# Shaping a nanobody against PYRAB05010

The target is UPF0235 protein PYRAB05010 from Pyrococcus abyssi.

Target sequence: MLKEVREGVILRVIVKPNARENSIEGIDEWRGRIKVNIKAQPVKGKANRELIKFLSNLFGAEVEILKGETSREKDVLVRGVNLEEVKRRLKL

Starting nanobody, numbered sequentially along its chain: QLQLVESGGGLVQPGGSLRLSCEASGSVSDITLNAWYRQAPGKQRELVAWITIGGITNYADSVKGRFTISRDNAKNTVYLQMNSLRPEDTAIYYCAADTYRHLTIKTHWGKGTPVTVSS

In silico complex, binder last:
């Protein structure tokens, strides 16, 4: 669910839109994905923009969706961070 | 507690400029991200721009190239420079600040400052 690359760390996430708040819920063990609650409707890129904002806020870093633009299962790149910092911020 | 006070709103002609300010007081060191939202009459509140404490910025497509968000850490103040204003920019503009704890973002809101763009 976490992969360190030259540019930073890739997170495998599963997004739950229409949440009350932006938060890390936990691990989806079956998919090997981090469960992320997003306070946004899943329409016209609103959930994607909110996801990017949430993760950029959480890590203090630039975030880009690499895969799954139209899927709730996404691979996202967090730039300029290492695996230890990501684990610490995620409480892993 | 964290308090946010907006200022700088008003009436302006299309093509004009305004600079909104948002001064934070209280638990300002807990802020991880600042944002501007807006709500036009009869519409949902929408995100306009945000800035992290590290200086990473993002803008709604409708305002890219016209609006600039910035932060003055010494004054605990966030700005929204709005250029080339259009009637569709008319809204109440809200300052917001996020704090992060227990794997959750908590958003704190100002009361809003009205902006009217009309010929």
């Amino acid at each position: 669910m976490l992969k360190e690359v030259r540019e930073g760390v890739i997170l495998r996430v599963i997004v739950k839109p229409n949440a009350r708040e932006n938060s890390i819920e936990g691990i989806d063990e079956w998919r090997g994905r981090i469960k992320v609650n997003i306070k946004a409707q899943p329409v016209k890129g609103k959930a994607n923009r909110e996801l990017i904002k949430f993760l950029s806020n959480l890590f203090g870093a630039e975030v880009e969706i690499l895969k799954g633009e139209t899927s709730r299962e996404k691979d996202v790149l967090v730039r300029g961070v290492n695996l230890e910092e990501v684990k610490r911020r995620l409480k892993l | 507690q964290l308090q946010l006070v907006e200022s700088g709103g008003g009436l302006v002609q299309p093509g004009g400029s305004l600079r909104l300010s948002c001064e934070a007081s209280g638990s300002v060191s807990d802020i991880t991200l600042n944002a501007w939202y807006r709500q036009a009459p009869g519409k949902q509140r929408e995100l306009v721009a945000w800035i992290t404490i590290g200086g990473i910025t993002n803008y709604a497509d409708s305002v890219k190239g016209r609006f600039t968000i910035s932060r003055d850490n010494a004054k605990n103040t966030v700005y929204l420079q709005m250029n080339s204003l259009r009637p569709e920019d008319t809204a109440i503009y809200y300052c917001a600040a996020d704090t992060y704890r227990h794997l959750t973002i908590k958003t704190h809101w100002g009361k809003g400052t009205p902006v009217t763009v009309s010929s």

All structures and binding outcomes here are computational predictions, and none has been measured.

## CDR contacts along the target helix

What does Val28→Thr/Tyr100→Phe do to the starting nanobody, our first template? Predicted binding stays about level, so the template is kept. Binder position 28, in CDR1, makes no lasting contact either way. In CDR3, removing the tyrosine hydroxyl costs a hydrogen bond to the backbone of target Arg89, while the ring keeps target Leu58 and adds its helix neighbours Phe54 and Asn57. The extra packing may offset the lost bond.

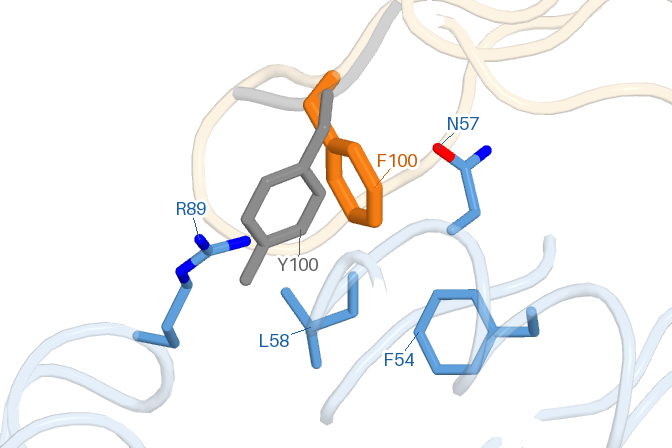
Tyr100→Phe, with the old side chain in gray, the new one in orange, and target Phe54, Asn57, Leu58 and Arg89 in blue. Each close-up shows one of several predicted models, with close polar atoms joined by dashes; only those that persist from model to model count as bonds in the text.

How does Leu33→Asn/Ile56→Tyr fare? It brings a large predicted loss. Binder Leu33 in CDR1 rests against target Lys53 and Asn57, but asparagine retains only Asn57. In CDR2, tyrosine meets target Ala61 and Glu62, as isoleucine does. A polar amide may be a poor cover for the hydrocarbon stem of Lys53, though either swap could be responsible.

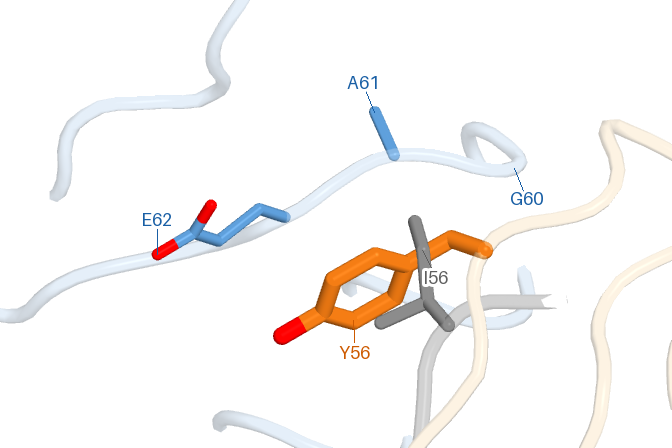
Ile56→Tyr beside target Gly60, Ala61 and Glu62.

What follows from Trp50→Asp/Ile105→Leu? The result is a predicted loss. The broad ring of binder Trp50 in CDR2 lies on target Lys53 and Ser56, whereas aspartate finds no stable partner despite its complementary charge. The nanobody shifts, and its Asp98 loses a salt bridge to that lysine. Leucine keeps isoleucine's CDR3 contacts with target Asn22, Phe54 and Asn57, making the missing ring the likelier, though unproven, cause.

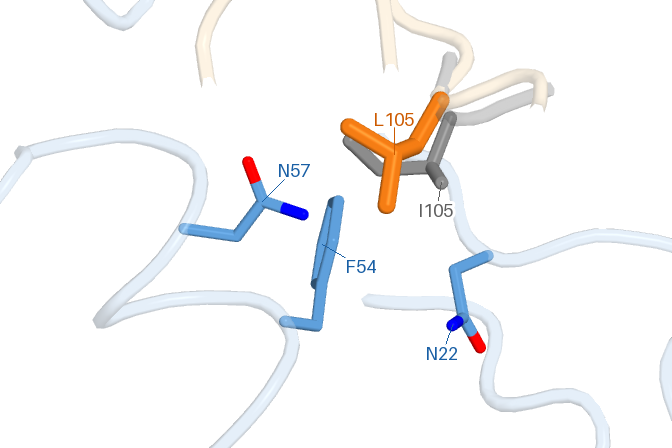
Ile105→Leu with target Asn22, Phe54 and Asn57.

And if the swaps are Trp50→Tyr/Tyr100→Leu? This design gives a predicted gain and becomes the template. Binder Tyr50 keeps target Lys53 but lets go of Ser56. Binder Leu100 still touches target Leu58, without the bond to Arg89, and binder Asn58 gains a hydrogen bond to target Arg49. Leucine against leucine is a natural hydrophobic match, but this pair alone cannot show which swap helps.

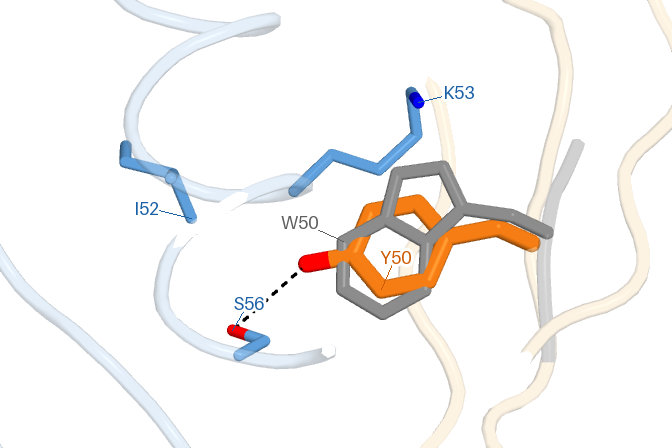
Trp50→Tyr near target Ile52, Lys53 and Ser56.

## CDR3 beside the target strand

Does Ile105→Tyr make a difference in CDR3? The prediction hardly moves, and isoleucine stays. Tyrosine preserves the main-chain hydrogen bond to target Asn22, reaches target Leu58 and bonds to the backbone of target Asn57 and Leu58. Meanwhile, binder Leu100 loses its contact with Leu58 and binder Asp98 its bond to Asn57. The larger residue seems to take over partners from its neighbours.

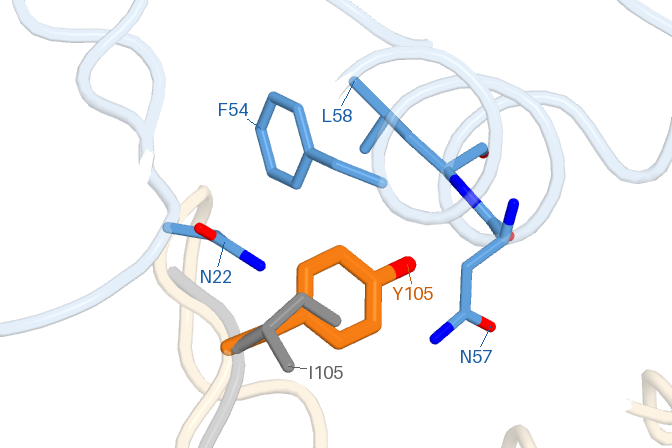
Ile105→Tyr among target Asn22, Phe54, Asn57 and Leu58.

What about Thr104→Ser, one position earlier? A loss is predicted. Binder Thr104 nestles against target Glu21 and Ser23, where a loop enters a strand. Serine, lacking threonine's methyl group, trades that packing for a hydrogen bond to Glu21, and binder Leu47 and Asn58 lose touch with target Arg49. A close fit appears to be worth more here than the new bond.

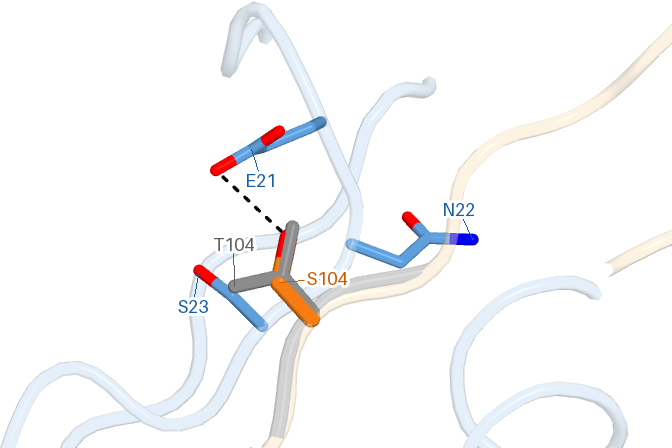
Thr104→Ser alongside target Glu21, Asn22 and Ser23.

## Polar and charged partners of CDR2 and CDR3

How does the template respond to Asn58→Asp/Asp98→Asn? It suffers a large predicted loss. In the template, Asn58 of CDR2 bonds to target Arg49, while Asp98 of CDR3 forms a salt bridge with target Lys53 and a hydrogen bond with target Asn57. The new design cannot be placed reliably, so its contacts are unknown. Neutralizing Asp98 may matter, but the swaps are not separated.

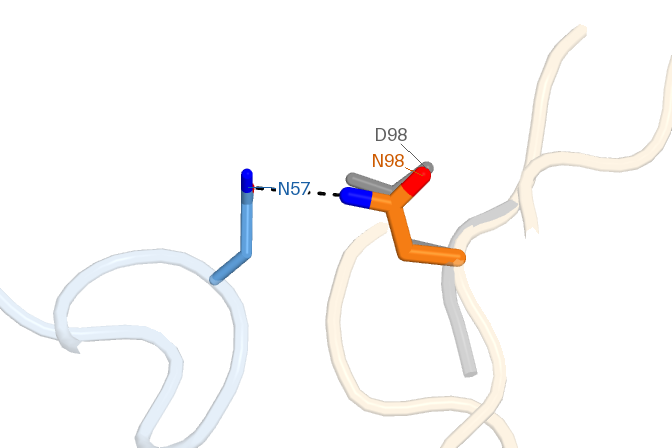
Asp98→Asn with target Asn57, the old binder overlaid on the new pose.

Where does Tyr50→Glu/Ile105→Leu lead? It leads to a large predicted loss, with no trustworthy binding arrangement. Binder Tyr50 had covered target Lys53, and binder Ile105 had met target Asn22, Phe54 and Asn57. An acid at position 50 again looks like a poor substitute for a ring, although both acidic designs also carry Leu105, which may share the blame.

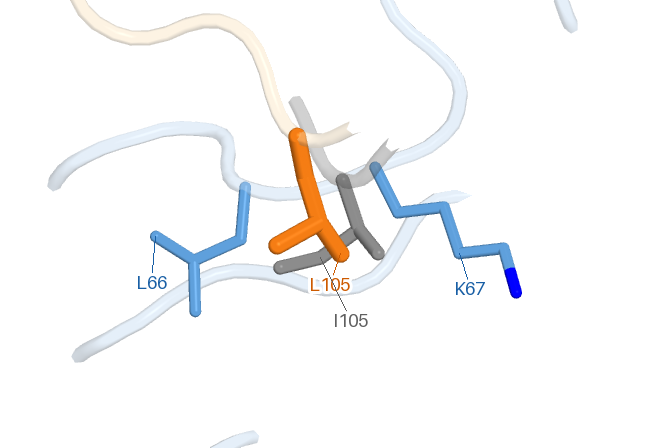
Ile105→Leu with target Leu66 and Lys67, the old binder superimposed on the new pose.

What happens with Thr104→Asn alone? The predicted loss is large. Threonine's packing against target Glu21 and Ser23 gives way to a mere brush with target Asn22 and Ser23. New contacts elsewhere, including a hydrogen bond from binder His102 to target Lys91, do not compensate. As with serine, a short polar side chain seems unable to supply the packing this spot favors.

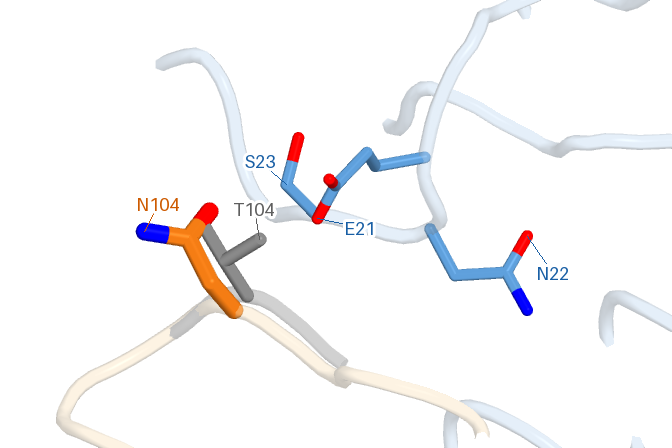
Thr104→Asn next to target Glu21, Asn22 and Ser23.

## Packing positions in the CDR loops

What comes of Tyr50→Gly/Leu100→Val? A large loss is predicted, and the nanobody's placement becomes uncertain. Glycine has no side chain to replace the ring on target Lys53, and it may loosen CDR2. Valine has less reach than the leucine that meets target Leu58. Either could remove useful packing, but there are no dependable new contacts to confirm it.

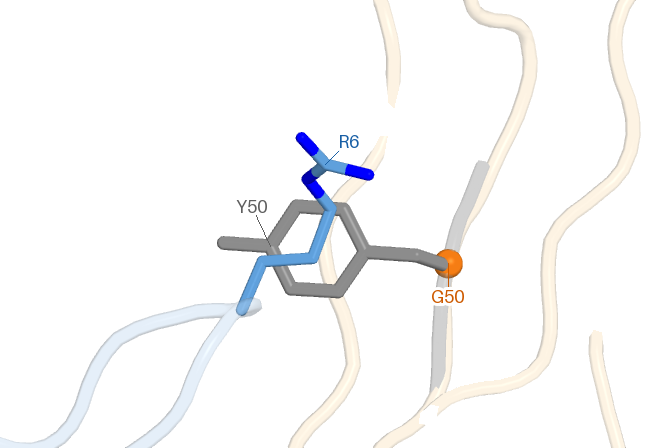
Tyr50→Gly with target Arg6, the old binder laid over the new pose.

How does Leu33→Ala/Leu103→Gly compare with the template? It shows a large predicted loss. Binder Ala33 keeps target Asn57 but loses Lys53, as asparagine did. In CDR3, Gly103 retains the main-chain bond to target Ile24 and adds another to target Leu92, yet gives up leucine's packing against target Ile24, Leu58 and Leu90. Backbone pairing apparently cannot make up for the hydrophobic surface these swaps remove together.

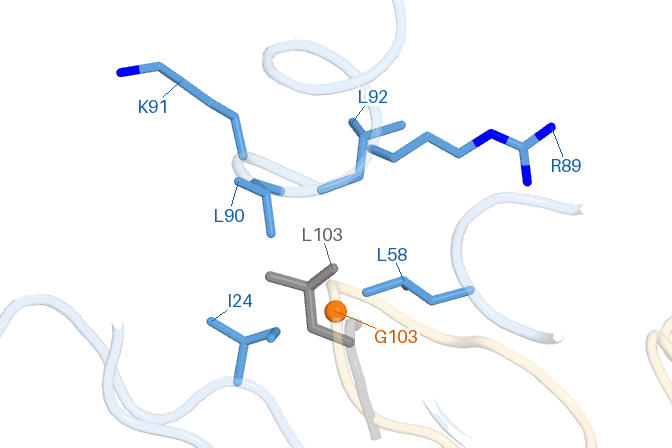
Leu103→Gly amid target Ile24, Leu58, Arg89, Leu90, Lys91 and Leu92.

What is the effect of Thr52→Tyr/Leu103→Phe? It is another large predicted loss, with no well-defined complex. In the template, Thr52 of CDR2 only grazes target Ser56, while binder Leu103 sits among target Ile24, Leu58 and Leu90. Phenylalanine is hydrophobic too, but a rigid ring at either position might crowd the interface.

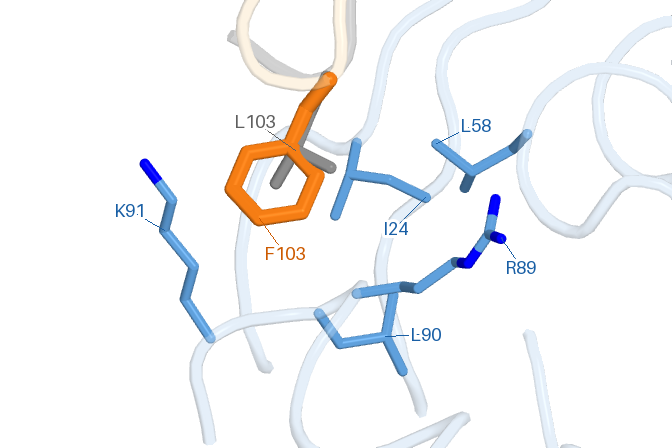
Leu103→Phe with target Ile24, Leu58, Arg89, Leu90 and Lys91.

What if Tyr50→Trp restores the original CDR2 residue? A predicted gain follows, and this design becomes the template. Tryptophan spans target Lys53 and Ser56 where tyrosine meets only Lys53, which seems to outweigh losing the bond from binder Asn58 to target Arg49. The template now differs from the start only by Tyr100→Leu, so that swap earns the credit for the earlier paired gain.

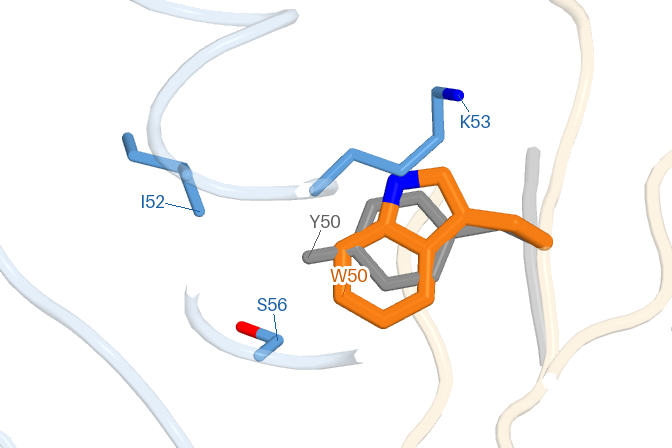
Tyr50→Trp beside target Ile52, Lys53 and Ser56.

## CDR1 and CDR3 between helix and strand

How does Thr32→Ala/Thr104→Asn turn out? The design shows a large predicted loss and has no reliable placement. Alanine removes the hydroxyl from CDR1's Thr32, which hydrogen-bonds to target Asn57, while asparagine replaces the threonine lying against target Glu21 and Ser23. Asn104 was already costly alone, so we learn little about position 32.

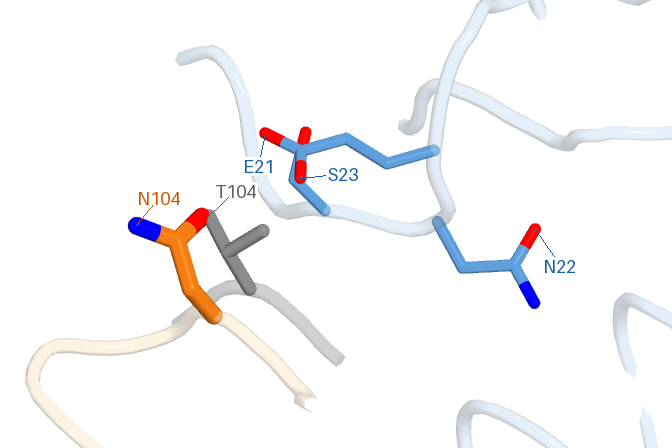
Thr104→Asn with target Glu21, Asn22 and Ser23.

What does Leu100→Phe do in CDR3? It produces a large predicted loss. Both side chains touch target Leu58. Elsewhere, binder Ile105 stops packing against target Asn22 and new hydrogen bonds appear, so the contacts do not explain the size of the drop. Since tyrosine also trails leucine here, the site may prefer a branched aliphatic shape to a flat ring.

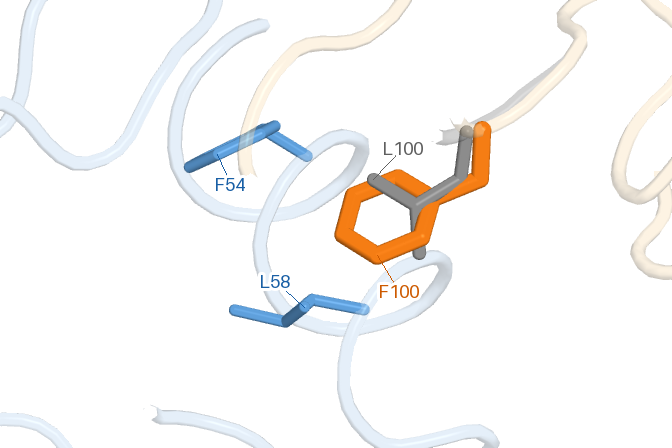
Leu100→Phe near target Phe54 and Leu58.

And how do the adjacent CDR3 swaps Thr104→Lys/Ile105→Thr fare? They yield a slight predicted gain and are carried forward. Binder Lys104 keeps the packing against target Glu21 and Ser23, probably through its long stem, and its charge may suit the glutamate, although no salt bridge is seen. Binder Thr105 retains target Phe54 and the main-chain bond to target Asn22, but no longer packs against Asn22. Binder Thr107 gains a hydrogen bond to target Lys39, as binder Asp98 loses its bond to target Asn57. Neither swap can be credited alone.

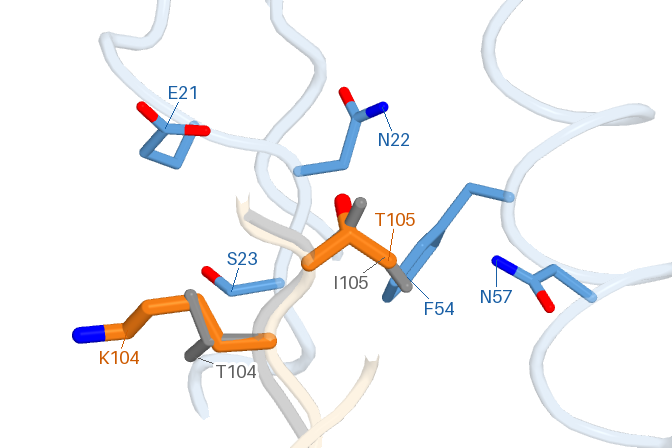
Thr104→Lys/Ile105→Thr with target Glu21, Asn22, Ser23, Phe54 and Asn57.

## The whole interface

The best design carries Tyr100→Leu/Thr104→Lys/Ile105→Thr. It shows a large predicted gain over the start, and its interface is modelled with confidence.

Final sequence: QLQLVESGGGLVQPGGSLRLSCEASGSVSDITLNAWYRQAPGKQRELVAWITIGGITNYADSVKGRFTISRDNAKNTVYLQMNSLRPEDTAIYYCAADTLRHLKTKTHWGKGTPVTVSS

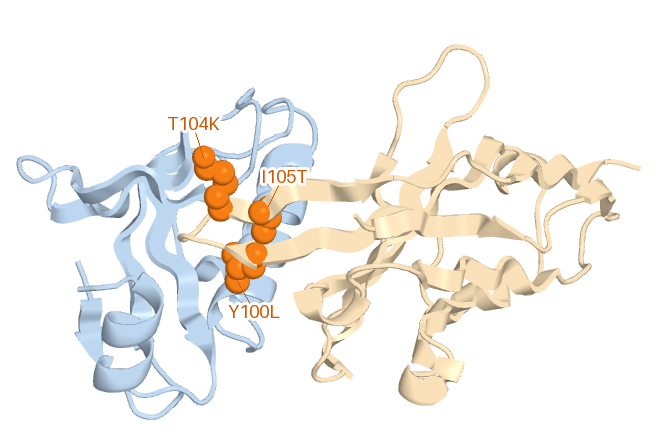
The whole final complex, with the target in pale blue, the binder in pale orange and the side chains of Tyr100→Leu/Thr104→Lys/Ile105→Thr as orange spheres.

Along the target helix, the predictions favor surrounding Lys53 with binder Leu33, Trp50 and Asp98, which combine nonpolar cover with an opposite charge. Tryptophan outperforms tyrosine at position 50, and leucine outperforms both tyrosine and phenylalanine at position 100, facing target Leu58.

Beside the target strand, they favor main-chain bonds from binder positions 103 and 105 to target Ile24 and Asn22, with leucine at 103 for hydrophobic packing. Position 104 appears to need a side chain that lies against target Glu21 and Ser23, as threonine and lysine do. Position 105 is more tolerant, accepting isoleucine, tyrosine or, alongside Lys104, threonine.

The clearest choices to avoid in the binder are serine or asparagine at 104 and the aromatic residues tried at 100. Paired swaps also argue, less directly, against acids or glycine at 50, replacing Leu33 or Leu103, and neutralizing Asp98. Across these predictions, extra hydrogen bonds seldom repay the loss of well-fitted packing.